# Editing a minibinder against a Pseudomonas addiction module component

The target is an addiction module component from Pseudomonas, or possibly one domain of it.

Target sequence: MSGDQKSEALAAWYQLLKVPEIRMDAEEQYDELLKAADEMERTGLISSVEWRRLVQEASAAFANATEGLGRGT

Starting binder sequence: MSKEEIEKFLEESLDEILENLGDHEKEIAKKVLVRYFVKAFGEDAESPEEVREYAEELIEIAKVFGIDIEEFIKKLVELYIEFLEEEEEEEQ

Predicted starting complex, target first:
């Protein structure tokens, strides 16, 4: 069963969403989230529908991060 | 109109729409919007209702980049639906 691999991949994806790597800005985080989602779909761990869901979640996080950057003027 | 032609048309149109974004942000926005469109319309949608629903999803993603593509996407959807209807008539 591929459920454990899928579960681990999704967990890592959500960890990246919540805790970006050191020195990664919001744009870089978004790009990495998209790359990770693409890889999961390419390898068959998630479906196209699940891919669209992850993209929506990454987009929302990006919007929140850029909205919070108003102080960085 | 083929999927490749639609994808190219969308990429070219987005270059104009996204011209005020930074180069990296523009590249990311183009990639996600084009890929989302192709998957939703070309792979997942089974009806005109789903095409319109997925178009709304795409419009919301574009708002993340501060871009209002609602009018553009709705027109593209109507052209896509008209293309499908013309294809059916020609195959009779």
């Amino acid at each position: 069963m591929s459920g454990d691999q899928k579960s681990e991949a999704l967990a890592a994806w959500y960890q990246l969403l919540k805790v970006p790597e050191i020195r990664m800005d919001a744009e870089e985080q978004y790009d990495e989230l998209l790359k990770a989602a693409d890889e999961m779909e390419r390898t068959g761990l998630i479906s196209s529908v699940e891919w669209r869901r992850l993209v929506q979640e990454a987009s929302a996080a990006f919007a929140n991060a850029t909205e919070g950057l108003g102080r960085g003027t | 109109m083929s999927k490749e032609e639609i994808e190219k048309f969308l990429e070219e149109s987005l270059d104009e729409i996204l011209e005020n974004l930074g180069d990296h942000e523009k590249e990311i926005a183009k990639k996600v919007l084009v890929r989302y469109f192709v998957k939703a319309f070309g792979e997942d949608a089974e009806s005109p209702e789903e095409v319109r629903e997925y178009a709304e999803e795409l419009i919301e993603i574009a708002k993340v980049f501060g871009i209002d593509i609602e009018e553009f996407i709705k027109k593209l959807v109507e052209l896509y639906i008209e293309f499908l209807e013309e294809e059916e008539e020609e195959e009779q």

All the structures and binding outcomes here are computed predictions, and none has been measured.

## Step 1: Y36F and V64Q

Q: Binder Tyr36 rests against target Trp51, Arg52 and Val55 and hydrogen-bonds to Gln56, while binder Val64 touches target Ser59, Phe62 and Ala63. What do Y36F and V64Q do?

A: The pair is predicted to weaken binding. The binder cannot be placed reliably, so its new contacts are unknown. The starting design remains the incumbent, the best so far, and only edits that improve on an incumbent are carried forward.

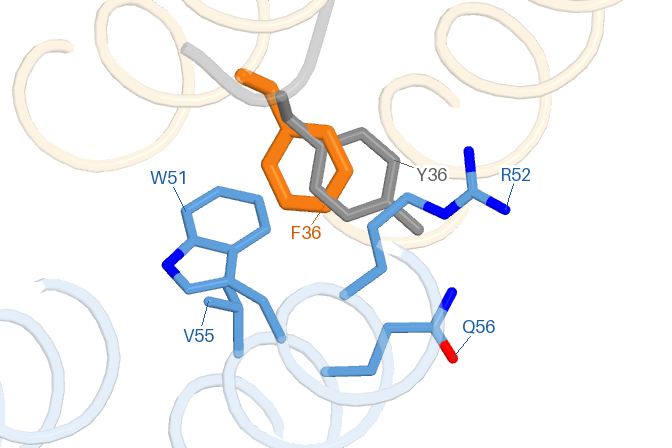
Y36F, with the old side chain in gray, the new in orange, and target Trp51, Arg52, Val55 and Gln56 in blue. In every panel, a dashed line is a polar contact in that particular model; the text counts only contacts that most of the models share.

## Step 2: E25L and F65L

Q: Binder Glu25 grazes target Glu27, and binder Phe65 lies against target Tyr30 and Phe62. What if both become leucine?

A: The edits are predicted to be tolerated, scoring about level with the incumbent, and are not kept. Leu25 reaches target Phe62 and Leu65 retains both aromatic partners. Elsewhere one salt bridge forms and another breaks, so gains and losses may cancel.

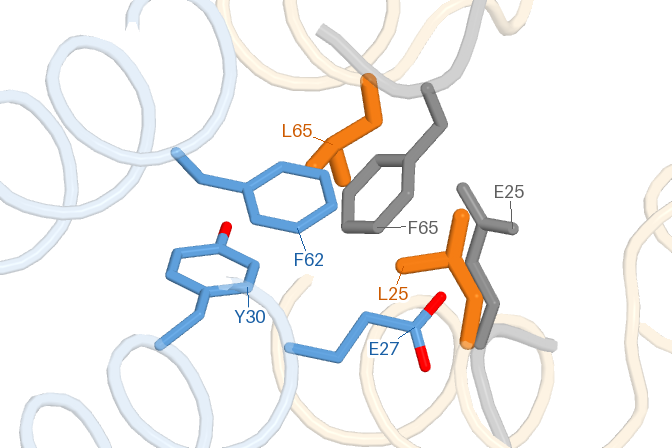
F65L and E25L beside target Glu27, Tyr30 and Phe62.

## Step 3: E25L and Y54N

Q: Binder Glu25 still skims target Glu27, while Tyr54, on binder helix 3, leans on target Arg52. How does E25L fare with Y54N?

A: This design scores above the incumbent and replaces it. Leu25 contacts target Glu27 and Phe62, Asn54 hardly reaches Arg52, and binder Lys31 loses its salt bridge to target Asp31. Replacing an acid near another acid with a nonpolar group plausibly helps, though neither edit is tested alone.

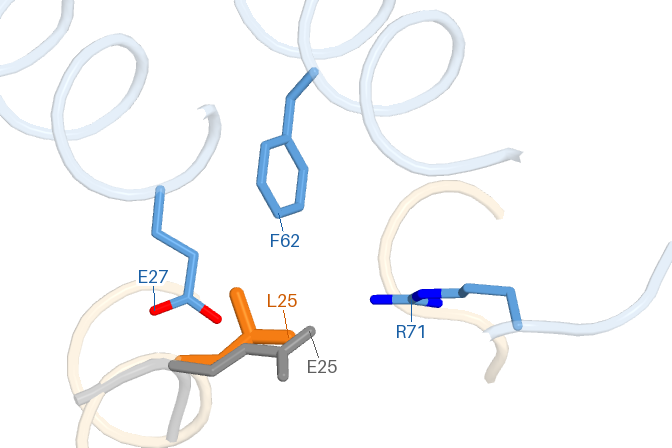
E25L with target Glu27, Phe62 and Arg71.

## Step 4: L25M and A40W

Q: On binder helix 2, Leu25 touches target Glu27 and Phe62, and Ala40 touches target Arg52. What follows from L25M and A40W?

A: The combination is predicted to be severely damaging. No dependable bound arrangement emerges, so contacts cannot explain it. Crowding by the much larger tryptophan is one possibility.

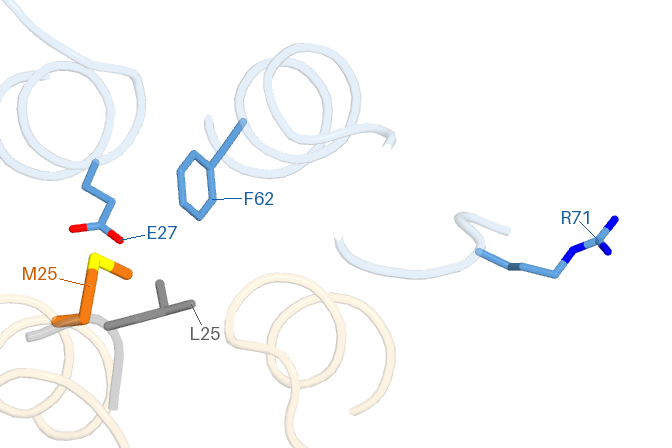
L25M near target Glu27, Phe62 and Arg71.

## Step 5: K31R and A62G

Q: Binder Lys31 now only brushes target Asp38, and binder Ala62 has no consistent target partner. What is the effect of K31R and A62G?

A: They are predicted to strengthen binding, and both join the incumbent. Arg31 forms a salt bridge with target Asp31, which also gains packing and a hydrogen bond from binder His24. Gly62 makes no steady contact. Arginine's long reach and broad charged group may suit this acidic spot.

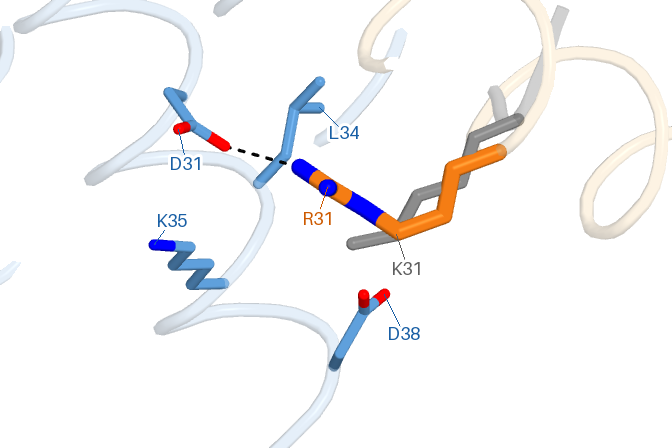
K31R among target Asp31, Leu34, Lys35 and Asp38.

## Step 6: Y36E and K39S

Q: Binder Tyr36 meets target Trp51, Arg52, Val55 and Gln56. Binder Lys39 pairs with target Glu41 and lies along Trp51. How do Y36E and K39S compare?

A: The variant scores below the incumbent. Glu36 keeps target Trp51 and Arg52 but loses Val55 and Gln56, and Ser39 trades its contacts for a hydrogen bond to Arg52. The smaller polar side chains probably cover this patch less well.

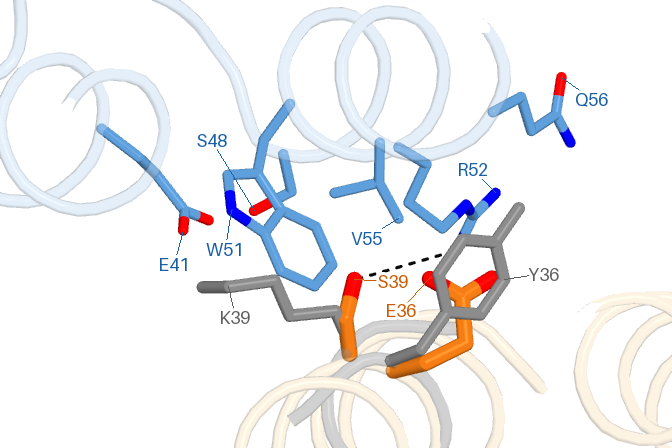
Y36E and K39S with target Glu41, Trp51, Arg52, Val55 and Gln56.

## Step 7: R31L and K39L

Q: Binder Arg31 and Lys39 form salt bridges with target Asp31 and Glu41, respectively. What happens with leucine at both positions?

A: Binding is predicted to weaken sharply. Leu31 has no stable partner, while Leu39 touches target Ser48 and Trp51. Both bridges vanish, and a new one from binder Arg35 to target Glu41 apparently cannot make up for them.

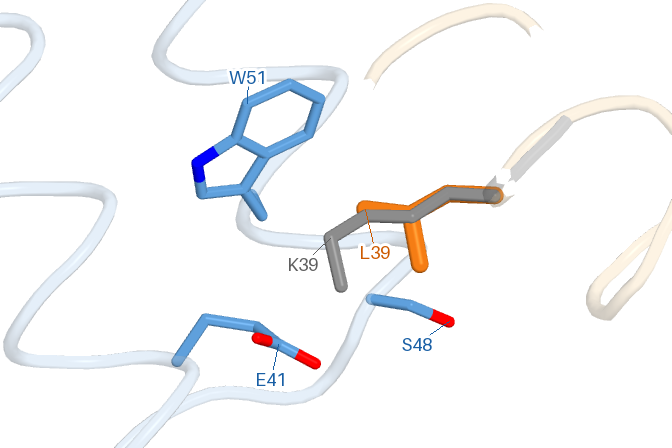
K39L beside target Glu41, Ser48 and Trp51.

## Step 8: I61L and F72L

Q: Binder Ile61 makes only glancing contact with target Tyr30, Val55 and Ser59. Phe72, on binder helix 4, has no steady target contact. What do I61L and F72L bring?

A: The pair is predicted to be advantageous and is carried forward. Leu61 settles against target Val55, while Leu72 stays off the interface. Leucine's different branching may fit better at 61, though an internal effect of F72L is also possible. The gain comes despite binder Glu27 approaching the like-charged target Asp31.

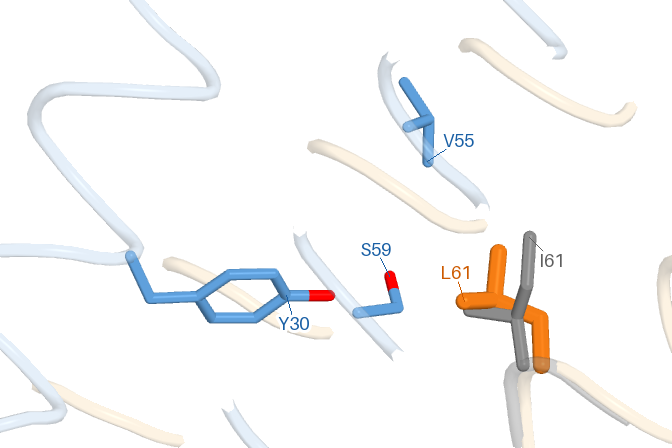
I61L with target Tyr30, Val55 and Ser59.

## Step 9: L25N and N54H

Q: Binder Leu25 sits against target Glu27 and Phe62, and binder Asn54 is at the fringe of target Arg52. Where do L25N and N54H leave the design?

A: It scores far below the incumbent. Asn25 keeps target Glu27 but loses Phe62, and His54 remains marginal. Binder His24 also loses its hydrogen bond to target Asp31. Giving up nonpolar contact with the aromatic ring is a likely cost.

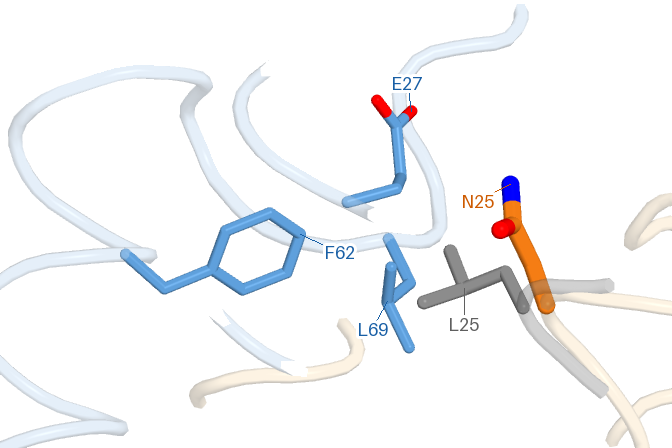
L25N near target Glu27, Phe62 and Leu69.

## Step 10: D44S and V64M

Q: Binder Asp44 hydrogen-bonds to target Ser48, touches Val49 and forms a salt bridge with Arg52. Binder Val64 contacts target Ser59 and Phe62. What about D44S with V64M?

A: These edits are predicted to be highly damaging. Ser44 retains only a faint contact with target Arg52, and Met64 touches Ser59 and Ala60 but not Phe62. Either the dismantled polar network or the shifted packing could be responsible.

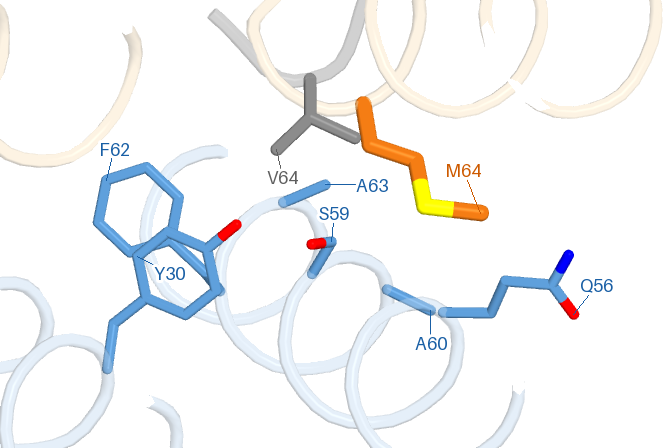
V64M among target Ser59, Ala60, Phe62 and Ala63.

## Step 11: L25H and R35N

Q: Binder Leu25 spans target Glu27 and Phe62, while binder Arg35 bridges to target Asp38 and rests on Trp51. How do L25H and R35N perform?

A: They are predicted to weaken binding greatly. His25 hydrogen-bonds to target Glu27 but leaves Phe62, and Asn35 keeps only Trp51. The new hydrogen bonds seem a poor exchange for nonpolar packing and a salt bridge.

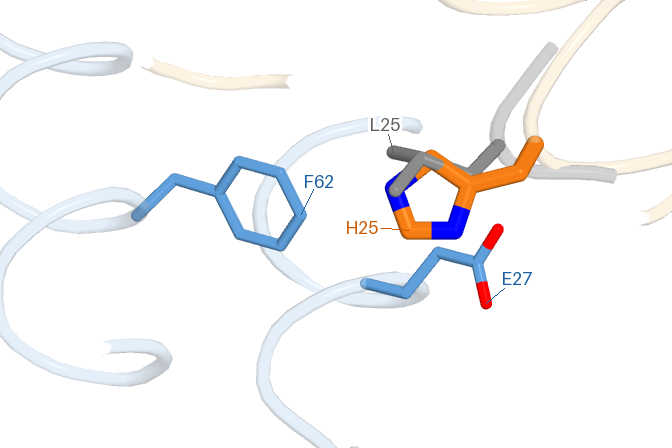
L25H beside target Glu27 and Phe62.

## Step 12: E43P and G66S

Q: Binder Glu43 hydrogen-bonds to target Ser48 but sits near the like-charged Glu41. Gly66, in a binder loop, has no regular target contact. What comes of E43P and G66S?

A: The result scores far below the incumbent. Neither new residue engages the target, and binder Asp44 also loses its hold on target Ser48. Proline restricts the backbone and serine is less flexible than glycine, so local distortion may outweigh any relief from repulsion.

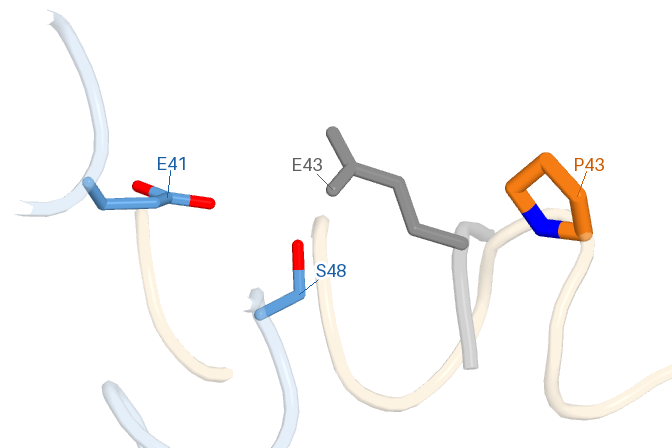
E43P with target Glu41 and Ser48.

## Step 13: Y36N and F65H

Q: Binder Tyr36 covers target Trp51, Arg52 and Val55 and bonds to Gln56, while binder Phe65 meets target Tyr30. What do the more polar Y36N and F65H do?

A: Together they are predicted to be damaging. Asn36 touches only target Trp51, whereas His65 keeps Tyr30 and adds a hydrogen bond to it. The shrunken footprint at 36 is a plausible cause.

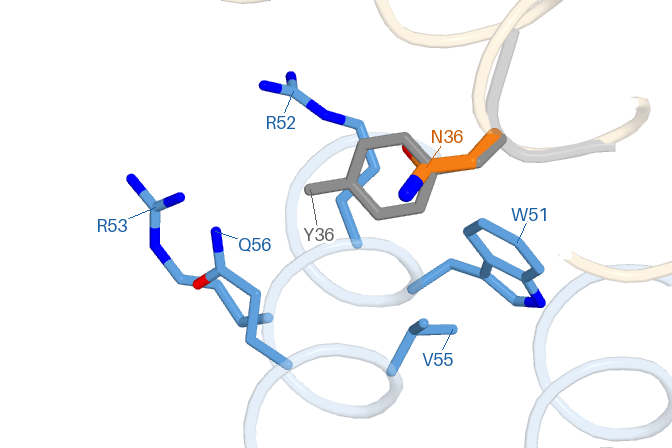
Y36N near target Trp51, Arg52, Val55 and Gln56.

## Step 14: K39N and E43Y

Q: Binder Lys39 bridges to target Glu41 and touches Trp51, and binder Glu43 hydrogen-bonds to target Ser48. How does the design respond to K39N and E43Y?

A: It scores below the incumbent. Asn39 hydrogen-bonds to target Glu41, Ser48 and Arg52, while Tyr43 finds no lasting partner. These neutral bonds may not repay the lost charge pair and the lost bond from position 43.

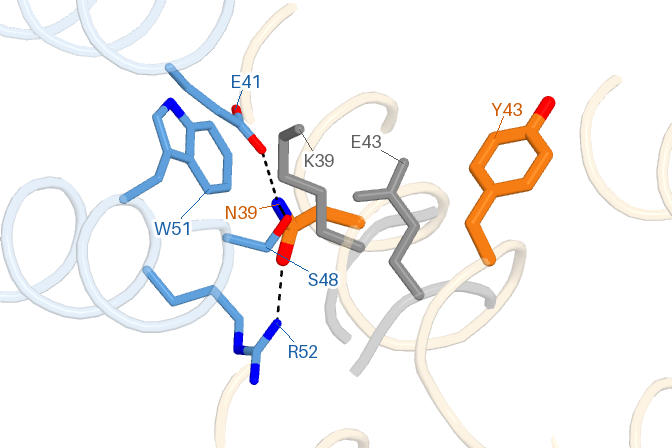
K39N and E43Y among target Glu41, Ser48, Trp51 and Arg52.

## Step 15: Y36F and L61S

Q: Binder Tyr36 and Leu61 both touch target Val55, and the tyrosine also engages Trp51, Arg52 and Gln56. What happens with Y36F and L61S?

A: Binding is predicted to weaken substantially. Phe36 holds only target Trp51 and Arg52, and Ser61 makes no steady contact. Binder Val32 also slips off target Val55, suggesting that the nonpolar cluster around that residue comes apart.

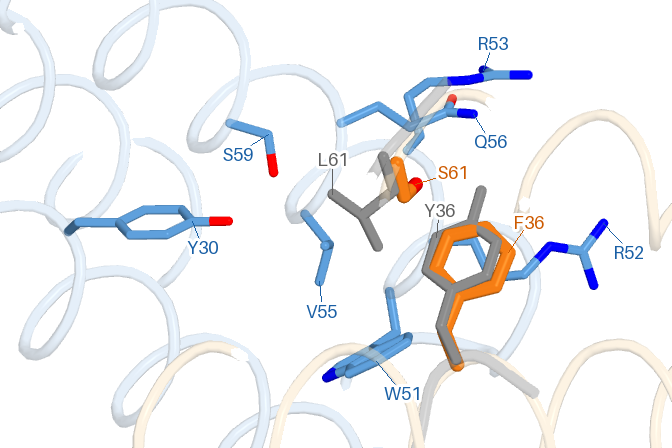
Y36F and L61S with target Trp51, Arg52, Val55 and Gln56.

## Step 16: R31W and A40R

Q: Binder Arg31 pairs with target Asp31, and binder Ala40 lightly touches target Arg52. What is the outcome of R31W and A40R?

A: The pair is predicted to be very damaging. Trp31 lies against target Leu34 and Asp38 with no salt bridge, and Arg40 presses against the positive target Arg52. Losing an attraction while adding a repulsion probably explains the drop.

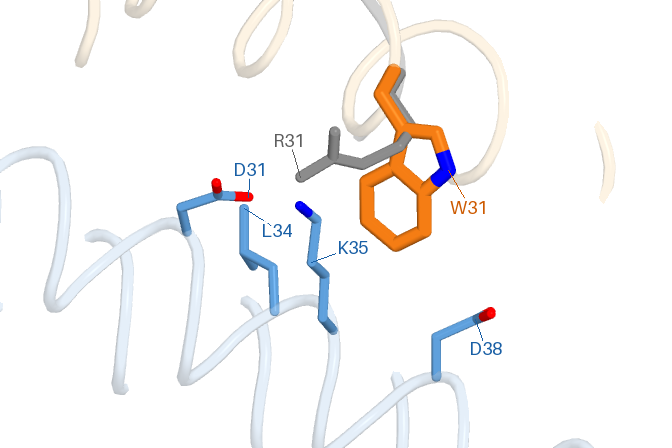
R31W beside target Asp31, Leu34, Lys35 and Asp38.

## Step 17: R35L and Y36W

Q: Binder Arg35 engages target Asp38 and Trp51, and its neighbor Tyr36 contacts target Trp51, Arg52, Val55 and Gln56. How do R35L and Y36W fare?

A: The design scores below the incumbent. Leu35 keeps target Trp51 but loses the Asp38 salt bridge. Trp36 touches the same residues as tyrosine without hydrogen-bonding to Gln56. Nonpolar bulk appears not to replace these polar links.

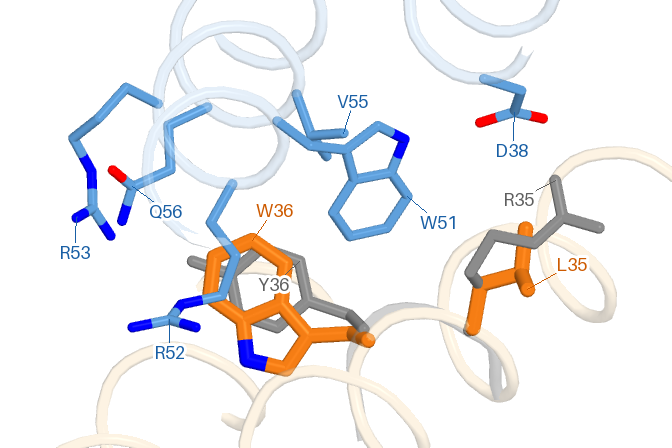
Y36W and R35L near target Asp38, Trp51, Arg52, Val55 and Gln56.

## Step 18: R35H and V64I

Q: Binder Arg35 meets target Asp38 and Trp51, while binder Val64 rests on target Ser59 and Phe62. What do R35H and V64I change?

A: They are predicted to weaken binding. His35 touches only target Trp51, whereas Ile64 keeps its partners and adds Ala63. The missing Asp38 salt bridge is the likelier cause, as every replacement tried at 35 loses it.

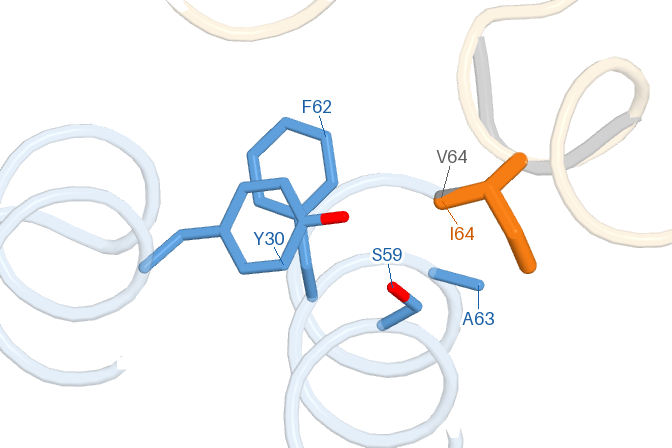
V64I with target Tyr30, Ser59, Phe62 and Ala63.

## The final design

The best design is the incumbent from step 8, carrying E25L, K31R, Y54N, I61L, A62G and F72L. It scores far above the start, and its interface is modelled with confidence.

Final sequence: MSKEEIEKFLEESLDEILENLGDHLKEIAKRVLVRYFVKAFGEDAESPEEVRENAEELIELGKVFGIDIEELIKKLVELYIEFLEEEEEEEQ

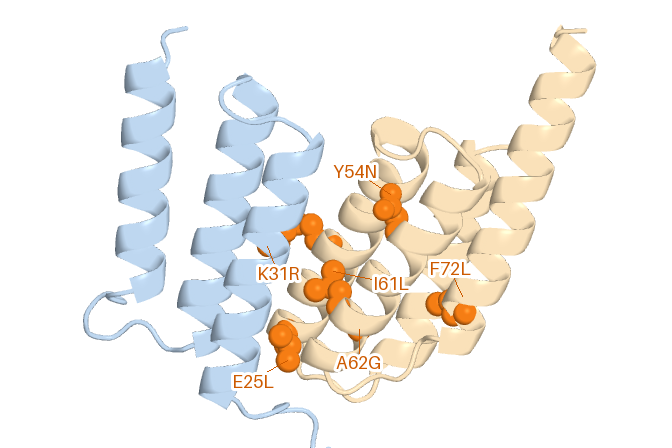
The whole final complex, with the target pale blue, the binder pale orange and side chains that differ from the start as orange spheres.

## What this target wants

Because the edits come in pairs, lessons about single positions are inferences. The predictions favor long, positive side chains along binder helix 2, facing a row of target acids: Arg31 with Asp31, Arg35 with Asp38, and Lys39 with Glu41. Target Arg52 calls for the opposite charge, supplied by binder Asp44 and Glu57, while binder Glu43 and Asp44 hydrogen-bond to target Ser48.

They also favor well-fitted nonpolar packing, with binder Leu25 and Val64 on target Phe62, binder Val32 and Leu61 on target Val55, and binder Phe65 on target Tyr30. At binder position 36, tyrosine is the only residue tried that both covers target Trp51, Arg52 and Val55 and hydrogen-bonds to Gln56.

On this evidence, avoid polar residues at binder positions 25 and 61, bulky ones at 40, proline at 43, and trading the helix 2 salt bridges for extra packing or neutral hydrogen bonds.